Client: The target is nicotinamide-nucleotide amidase from Actinomycetes: MAPDRLDEDLANELLAKGLTVATAESCTAGLVAARLADRPGSSAYLVGGFVTYSNAAKISQLGVDADVLAEHGAVSEPVALAMARGARHRLETSFGISTTGVAGPGGGTPEKPVGLVHVAVSGPGGDAHLRLMLPGDRRRVRSDTVTELLRLLLDQARALP

The starting minibinder is: METHENVKVIELPDGWVALKYKRKDGIEVSNYLPSESIELKEEENIVESYAKGVKSKPAFAQRPSKKAVDEVKEIVEKARSQ

Here is the predicted structure of the unmutated complex.
């Protein structure tokens, strides 16, 4: 599904700079970690991750502020950023990366429709976030989320000295 | 290279800025980086000074590379030349 160049370029960049990654996944439920782990040698940069489906898990496992969750909801920029930062802090990695969104077919609202996904990267050069509106079914939304997050991570890794 | 829509620079506490814009494919982007990465000019429409109340600050932030700063400047300069 993902372009061969993305996965290879990302692995090469992380290896060349000695960078490590922790994942914080909601709607992708481990697909980000799995995609990273698909490459032989990924243990050099993939440290571990969290799958936090519930708000309680986001709070207890990643340290997401309960007031932020209450105000913005789980599918939001502030929560995506907090999830990425939490994973980075807990596992002491160079990068923390996160997904939270509405993959469908149900669960959408007019304000947060099916296909809305927030992804974030927290790292040494700063943080980055994307708000995505992804077409297609649940499977496509989840897989496209992984691709866009890894593209964002590659951009952030390339931005470091 | 590409012209982005709705480019905004939001000044944050502790010497940080948020660069926010919308790509032509509709993806909305936010980058959080040191404020010295962008020259803030009060009179410009793309600069929103003093985005008070933002609680999410970068943790473990370091200075981005010159290449990364130059990319951010290019986005802002293109928005300014509109």
């Amino acid at each position: 599904m993902a372009p061969d160049r993305l996965d290879e370029d990302l692995a090469n960049e992380l290896l060349a700079k000695g960078l490590t990654v922790a994942t914080a996944e909601s709607c992708t439920a481990g697909l980000v970690a799995a995609r990273l782990a698909d490459r032989p040698g990924s243990s050099a940069y993939l440290v571990g991750g969290f799958v936090t489906y519930s708000n309680a898990a986001k709070i207890s496992q990643l340290g997401v502020d309960a007031d932020v969750l209450a105000e913005h909801g789980a599918v939001s920029e502030p929560v995506a950023l907090a999830m990425a930062r939490g994973a980075r802090h807990r596992l002491e990695t160079s990068f923390g990366i996160s997904t939270t969104g509405v993959a469908g077919p149900g669960g959408g609202t007019p304000e947060k429709p099916v296909g809305l996904v927030h992804v974030a990267v927290s790292g040494p050069g700063g943080d980055a976030h994307l708000r995505l509106m992804l077409p297609g079914d649940r499977r496509r939304v989840r897989s496209d989320t992984v691709t866009e997050l890894l593209r964002l991570l590659l951009d952030q890794a390339r931005a470091l000295p | 290279m590409e012209t982005h829509e709705n480019v905004k620079v939001i000044e944050l506490p502790d010497g940080w800025v948020a660069l926010k814009y919308k790509r032509k494919d509709g993806i909305e982007v936010s980058n959080y980086l040191p404020s010295e990465s962008i020259e803030l000019k009060e009179e410009e429409n793309i600069v929103e000074s003093y985005a008070k109340g933002v609680k999410s600050k970068p943790a473990f932030a370091q200075r981005p590379s010159k290449k990364a700063v130059d990319e951010v400047k290019e986005i802002v300069e293109k928005a300014r030349s509109q």

Consultant: Every structure and binding outcome here is a computer prediction, not a measurement.

Client: How would you characterise the impact of the binder changes Ile27→Phe/Tyr32→Trp on the bound state?

Consultant: It is predicted to be greatly destabilised. Ile27 originally rests against the target's Leu130 and Leu132, while Tyr32 hydrogen-bonds to its Glu77 and lies against Leu81 and Asp127. The mutant has no reliable pose, perhaps because the larger rings fit poorly.

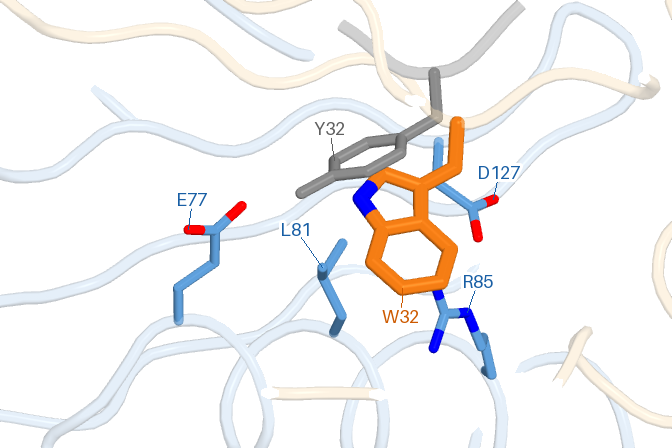
Tyr32→Trp near target Glu77, Leu81 and Asp127, with the old side chain gray, the new orange and target residues blue. Each close-up shows one of several predicted models, with close polar atoms joined by dashes; some don't hold up in repeat predictions, and the text doesn't count them.

Client: With Ala18→Val/Asn31→Arg, does the binder become less sticky?

Consultant: No, it is predicted to become stickier, and this mutant becomes the baseline. Position 18 has no stable target contact either way, and position 31 still only grazes the target's Asp127, Ala128 and Gln156. Binder Ser65 even loses its packing against target Pro161, so the contacts don't explain the gain.

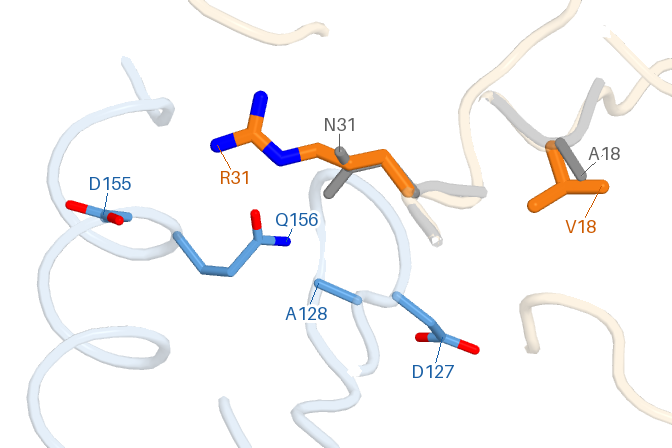
Asn31→Arg and Ala18→Val, with target Asp127, Ala128, Asp155 and Gln156.

Client: Should Glu28→Asp/Lys57→Tyr/Pro58→Trp/Phe60→Gln go into affinity maturation?

Consultant: No; it is expected to undermine binding. The shorter Asp28 keeps the backbone hydrogen bond and salt bridge to target Arg131 but no longer packs against it. Position 57 loses its backbone bond to target Arg85, and the pose shifts. New contacts elsewhere apparently don't compensate.

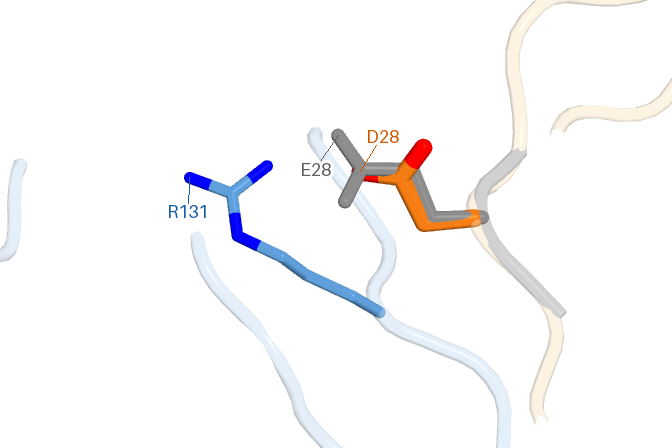
Glu28→Asp beside target Arg131.

Client: Assess whether Lys20→Arg/Glu28→Gln/Arg31→Asn/Tyr32→Asn damages binding.

Consultant: It does; predicted binding suffers badly, with no dependable pose. Gln28 lacks the charge that pairs with target Arg131, and Asn32 lacks the ring that covers target Leu81. Either loss could matter.

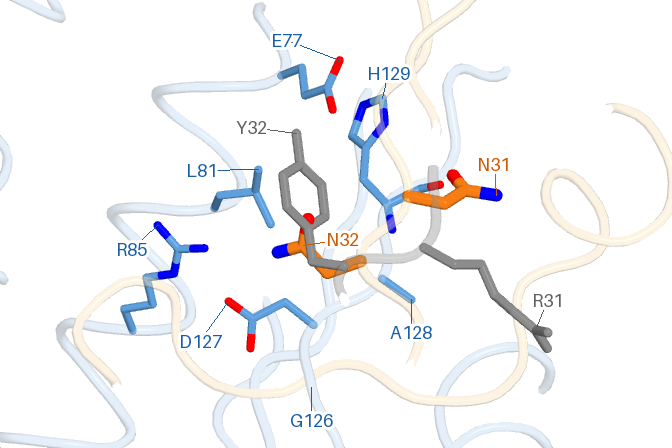
Tyr32→Asn and Arg31→Asn overlaid on the baseline pose, near target Glu77, Leu81 and Asp127.

Client: Does Arg31→Glu/Tyr32→Met/Ala61→Leu/Arg63→Ile tighten or loosen the modelled complex?

Consultant: It loosens it greatly, leaving the binder's placement uncertain. Positions 31, 61 and 63 only brush the target in the baseline, so suspicion falls on Met32, which cannot reproduce tyrosine's hydrogen bond to target Glu77.

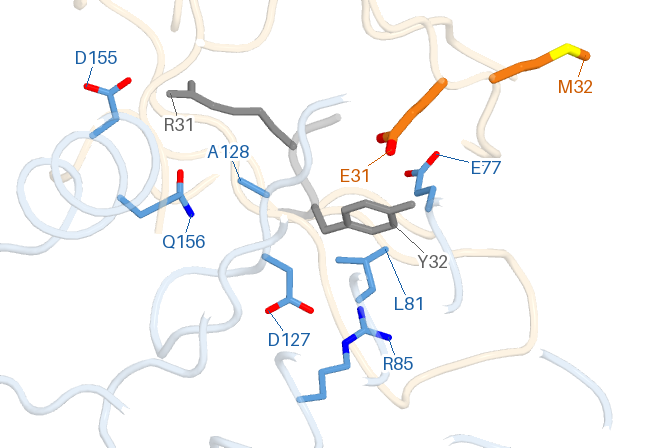
Tyr32→Met and Arg31→Glu overlaid on the baseline pose, near target Glu77, Asp127 and Gln156.

Client: Is Lys20→Gly/Ile27→Ala/Leu33→Phe/Lys55→Ser a gain or a loss for binding?

Consultant: A large predicted loss, with no trustworthy pose. Glycine removes Lys20's salt bridge to target Glu77, and alanine is probably too short to cover the target's Leu130 and Leu132 as isoleucine does.

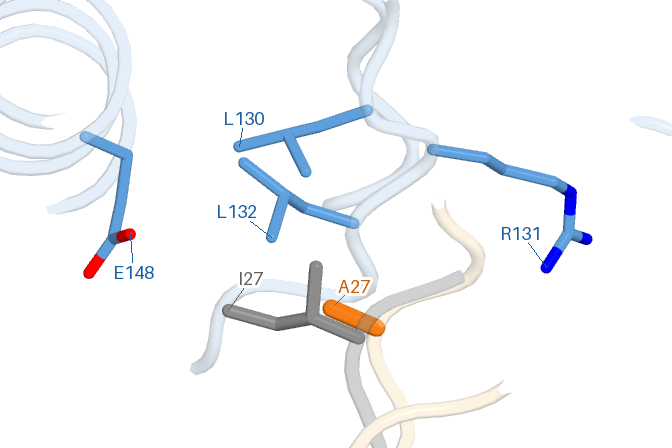
Ile27→Ala near target Leu130 and Leu132.

Client: What does Lys20→Gln/Ser56→Ala/Pro58→Asn/Phe60→Asn do to the bound state?

Consultant: The modelled bound state is destabilised. The pose shifts, and none of the new residues holds a steady contact. Since the other three positions only skim the target beforehand, losing Lys20's charge pairing with target Glu77 is a plausible cause.

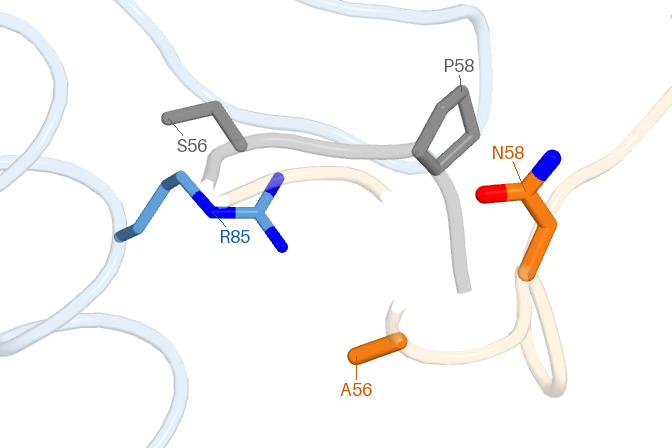
Ser56→Ala and Pro58→Asn near target Arg85, with the earlier binder laid onto the mutant's pose.

Client: Does Ser30→Glu/Lys57→Trp make the binder less sticky?

Consultant: Yes, far less sticky in the prediction, with no clear docking position. Ser30 hydrogen-bonds to target Glu77, so glutamate there would probably set two negative charges together. Bulky Trp57 may also disturb the loop whose backbone bonds to target Arg85.

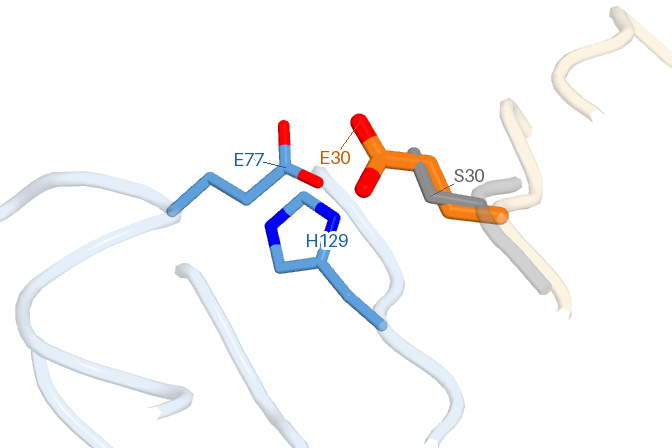
Ser30→Glu overlaid on the baseline pose, beside target Glu77 and His129.

Client: Should Tyr32→Leu/Gly53→Pro go forward?

Consultant: No; it is predicted to undermine binding severely, and no credible pose emerges. Leucine is hydrophobic but has no hydroxyl for target Glu77. Gly53 makes no lasting contact, though proline could distort its loop.

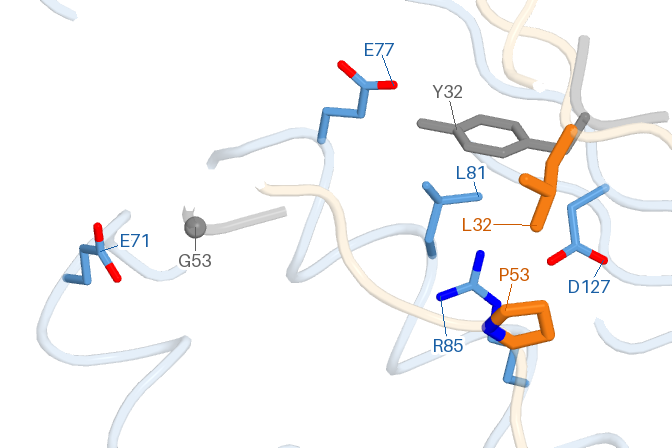
Tyr32→Leu and Gly53→Pro, with target Glu71, Glu77, Leu81 and Asp127.

Client: Does Ile27→Lys/Ser30→His/Ser65→Leu/Ala68→Phe damage binding?

Consultant: It does; computed binding suffers. Lys27 still lies against the target's leucine pair, and His30 keeps the bonds to its Glu77 and His129. However, the binder adopts a different pose, and positions 65 and 68 both let go of target Ala159, which may account for the decline.

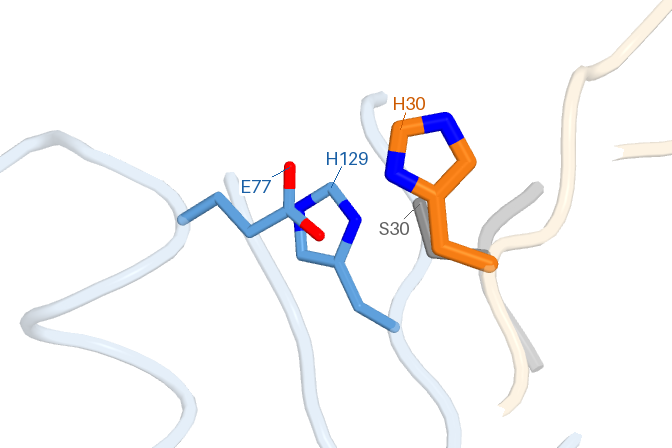
Ser30→His beside target Glu77 and His129.

Client: How does Ser30→Pro/Tyr32→Asp affect the modelled complex?

Consultant: It loosens it sharply, leaving no reliable pose. In the baseline, these positions bond backbone to backbone with target His129 and Asp127. Proline lacks the amide hydrogen used in strand pairing, and aspartate brings negative charge toward target Glu77, so both look unfavorable.

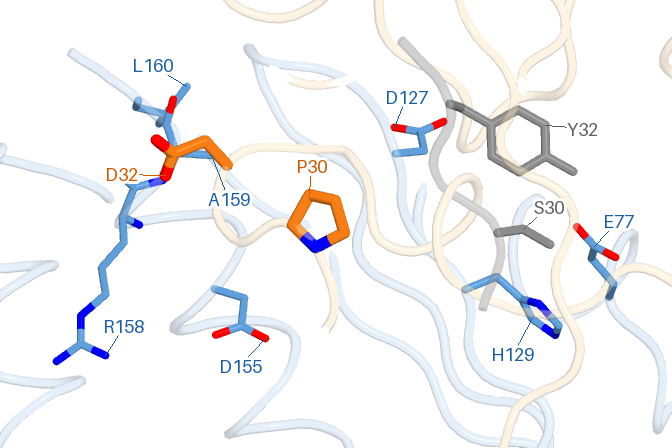
Tyr32→Asp and Ser30→Pro overlaid on the baseline pose, near target Glu77, Asp127 and His129.

Client: In your view, is Lys20→Leu/Ser56→Arg a gain or a loss?

Consultant: A heavy predicted loss, without a convincing pose. Leucine cannot form the salt bridge to target Glu77. Arginine at 56 may also crowd or repel target Arg85, which the small serine only grazes.

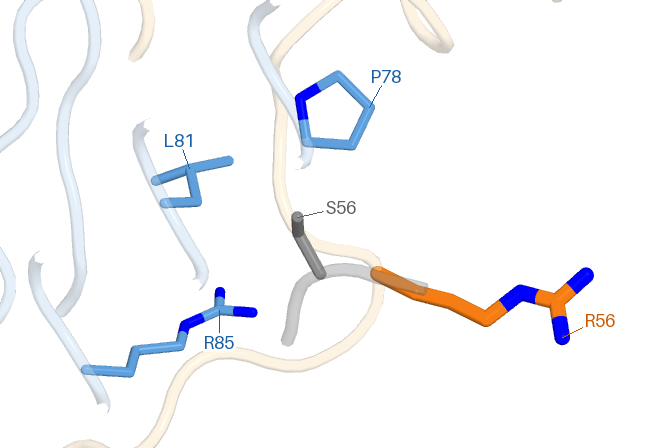
Ser56→Arg overlaid on the baseline pose, near target Pro78, Leu81 and Arg85.

Client: How would you characterise the bound state with Gly53→His/Lys57→Thr/Pro58→Tyr/Ala61→Trp?

Consultant: Strongly destabilised in the model, with the placement unresolved. Apart from Lys57's backbone bond to target Arg85, these positions offer little contact. Swapping glycine, proline and alanine for large aromatic residues might reshape the loop and adjoining strand.

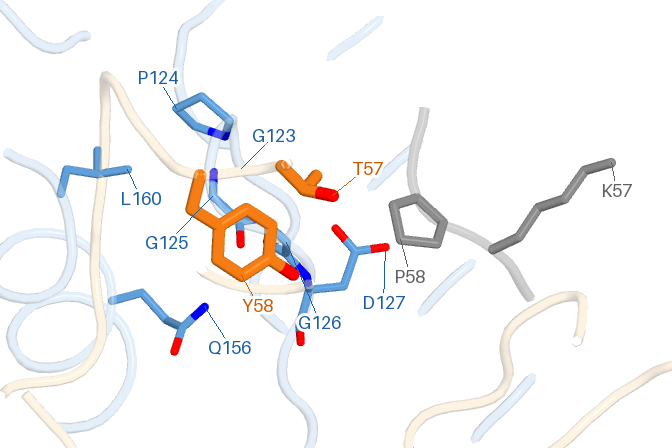
Pro58→Tyr and Lys57→Thr overlaid on the baseline pose, near target Pro124, Asp127 and Leu160.

Client: Is the Ser30→Asn/Lys55→Thr/Ala61→Lys/Gln62→Phe mutant less sticky?

Consultant: No, about equally sticky by prediction, so the baseline stays. Asn30 keeps its backbone pairing and trades a hydrogen bond to target Glu77 for one to His129. Position 62 leaves target Pro124 as the pose shifts. A new salt bridge from binder Arg31 to target Asp155, plus binder Val54 against target Pro161, may offset that.

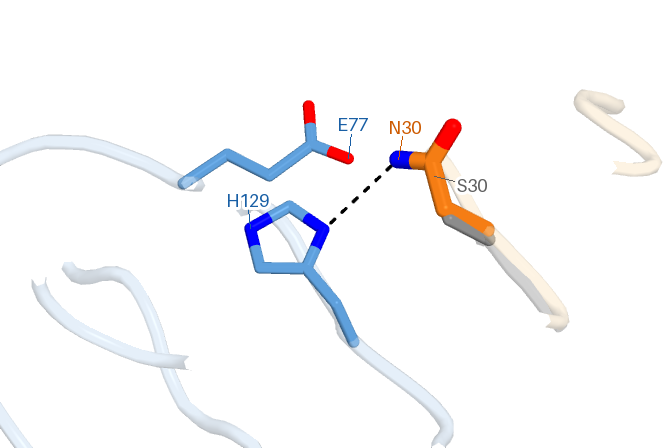
Ser30→Asn beside target Glu77 and His129.

Client: Does Tyr32→Val/Ala59→Trp/Gln62→Ile/Ser65→Met belong in affinity maturation?

Consultant: No; binding is expected to fall steeply, and no dependable pose remains. Valine suits a strand but lacks tyrosine's reach toward target Glu77 and Leu81. The changes at 62 and 65 could also disturb backbone bonds to target Pro124 and Ala159.

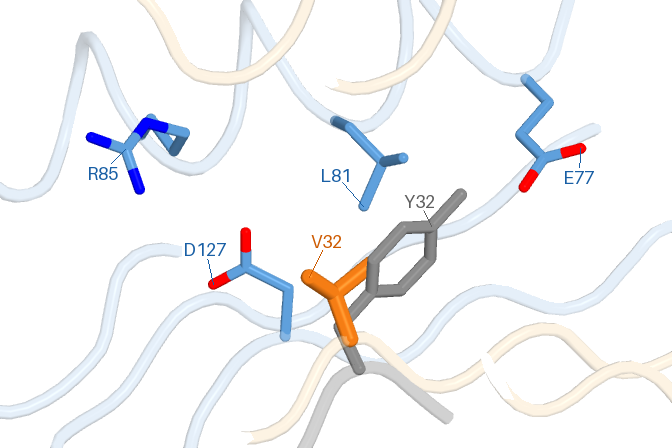
Tyr32→Val near target Glu77, Leu81, Arg85 and Asp127.

Client: Assess whether Lys24→Glu/Ser35→Arg/Gln62→Met/Pro64→Ala damages binding.

Consultant: It doesn't; predicted binding improves greatly, making this the new baseline. None of the new residues contacts the target steadily, and position 62 gives up its backbone bond and packing with target Pro124. The pose shifts, however, settling binder Trp16 against target Arg85 and Asp127, and binder Arg31 against target Ala128. The benefit seems indirect, and no single change can be credited.

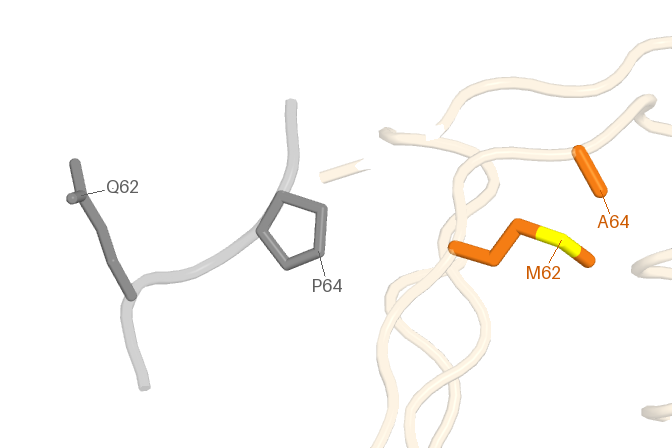
Gln62→Met and Pro64→Ala, with the earlier binder laid onto the mutant's pose and no target residue close enough to draw.

Client: Which design is best overall?

Consultant: The one carrying Ala18→Val/Lys24→Glu/Asn31→Arg/Ser35→Arg/Gln62→Met/Pro64→Ala, which has a confidently modelled interface and far better predicted binding than the start: METHENVKVIELPDGWVVLKYKREDGIEVSRYLPRESIELKEEENIVESYAKGVKSKPAFAMRASKKAVDEVKEIVEKARSQ

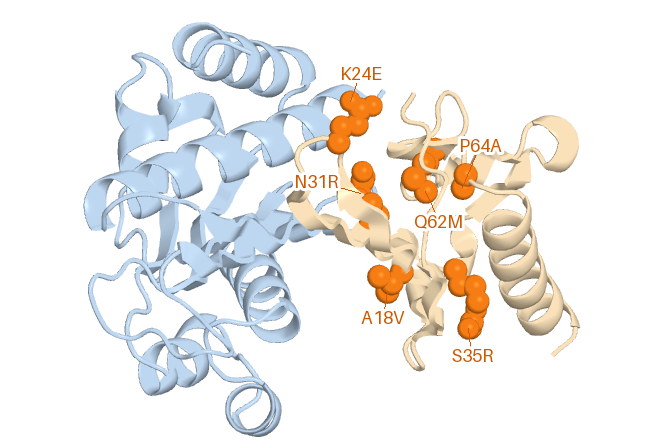
The whole final complex, with the target pale blue, the binder pale orange and side chains that differ from the start as orange spheres.

Client: What does this target want from a binder?

Consultant: The predictions favor a binder strand whose positions 28, 30 and 32 pair with the backbone of target Arg131, His129 and Asp127. Along it, hydrophobic Ile27 and Val29 cover the patch around target Leu130, and acidic Glu28 meets target Arg131. Target Glu77 is held by the binder's positive Lys20, small polar Ser30 and hydroxyl-bearing aromatic Tyr32, though asparagine appears tolerable at 30.

Around that core, the best model sets binder Trp16 against target Arg85, Arg23 against target Glu148, Arg31 against target Ala128 and Gln156, and Val54 and Lys57 against target Pro161.

The predictions argue against replacing binder Tyr32 or Lys20, putting glutamate or proline at 30, or loading positions 57 and 58 with aromatics, although each was tried only alongside other changes. They favor keeping the core and varying its surroundings.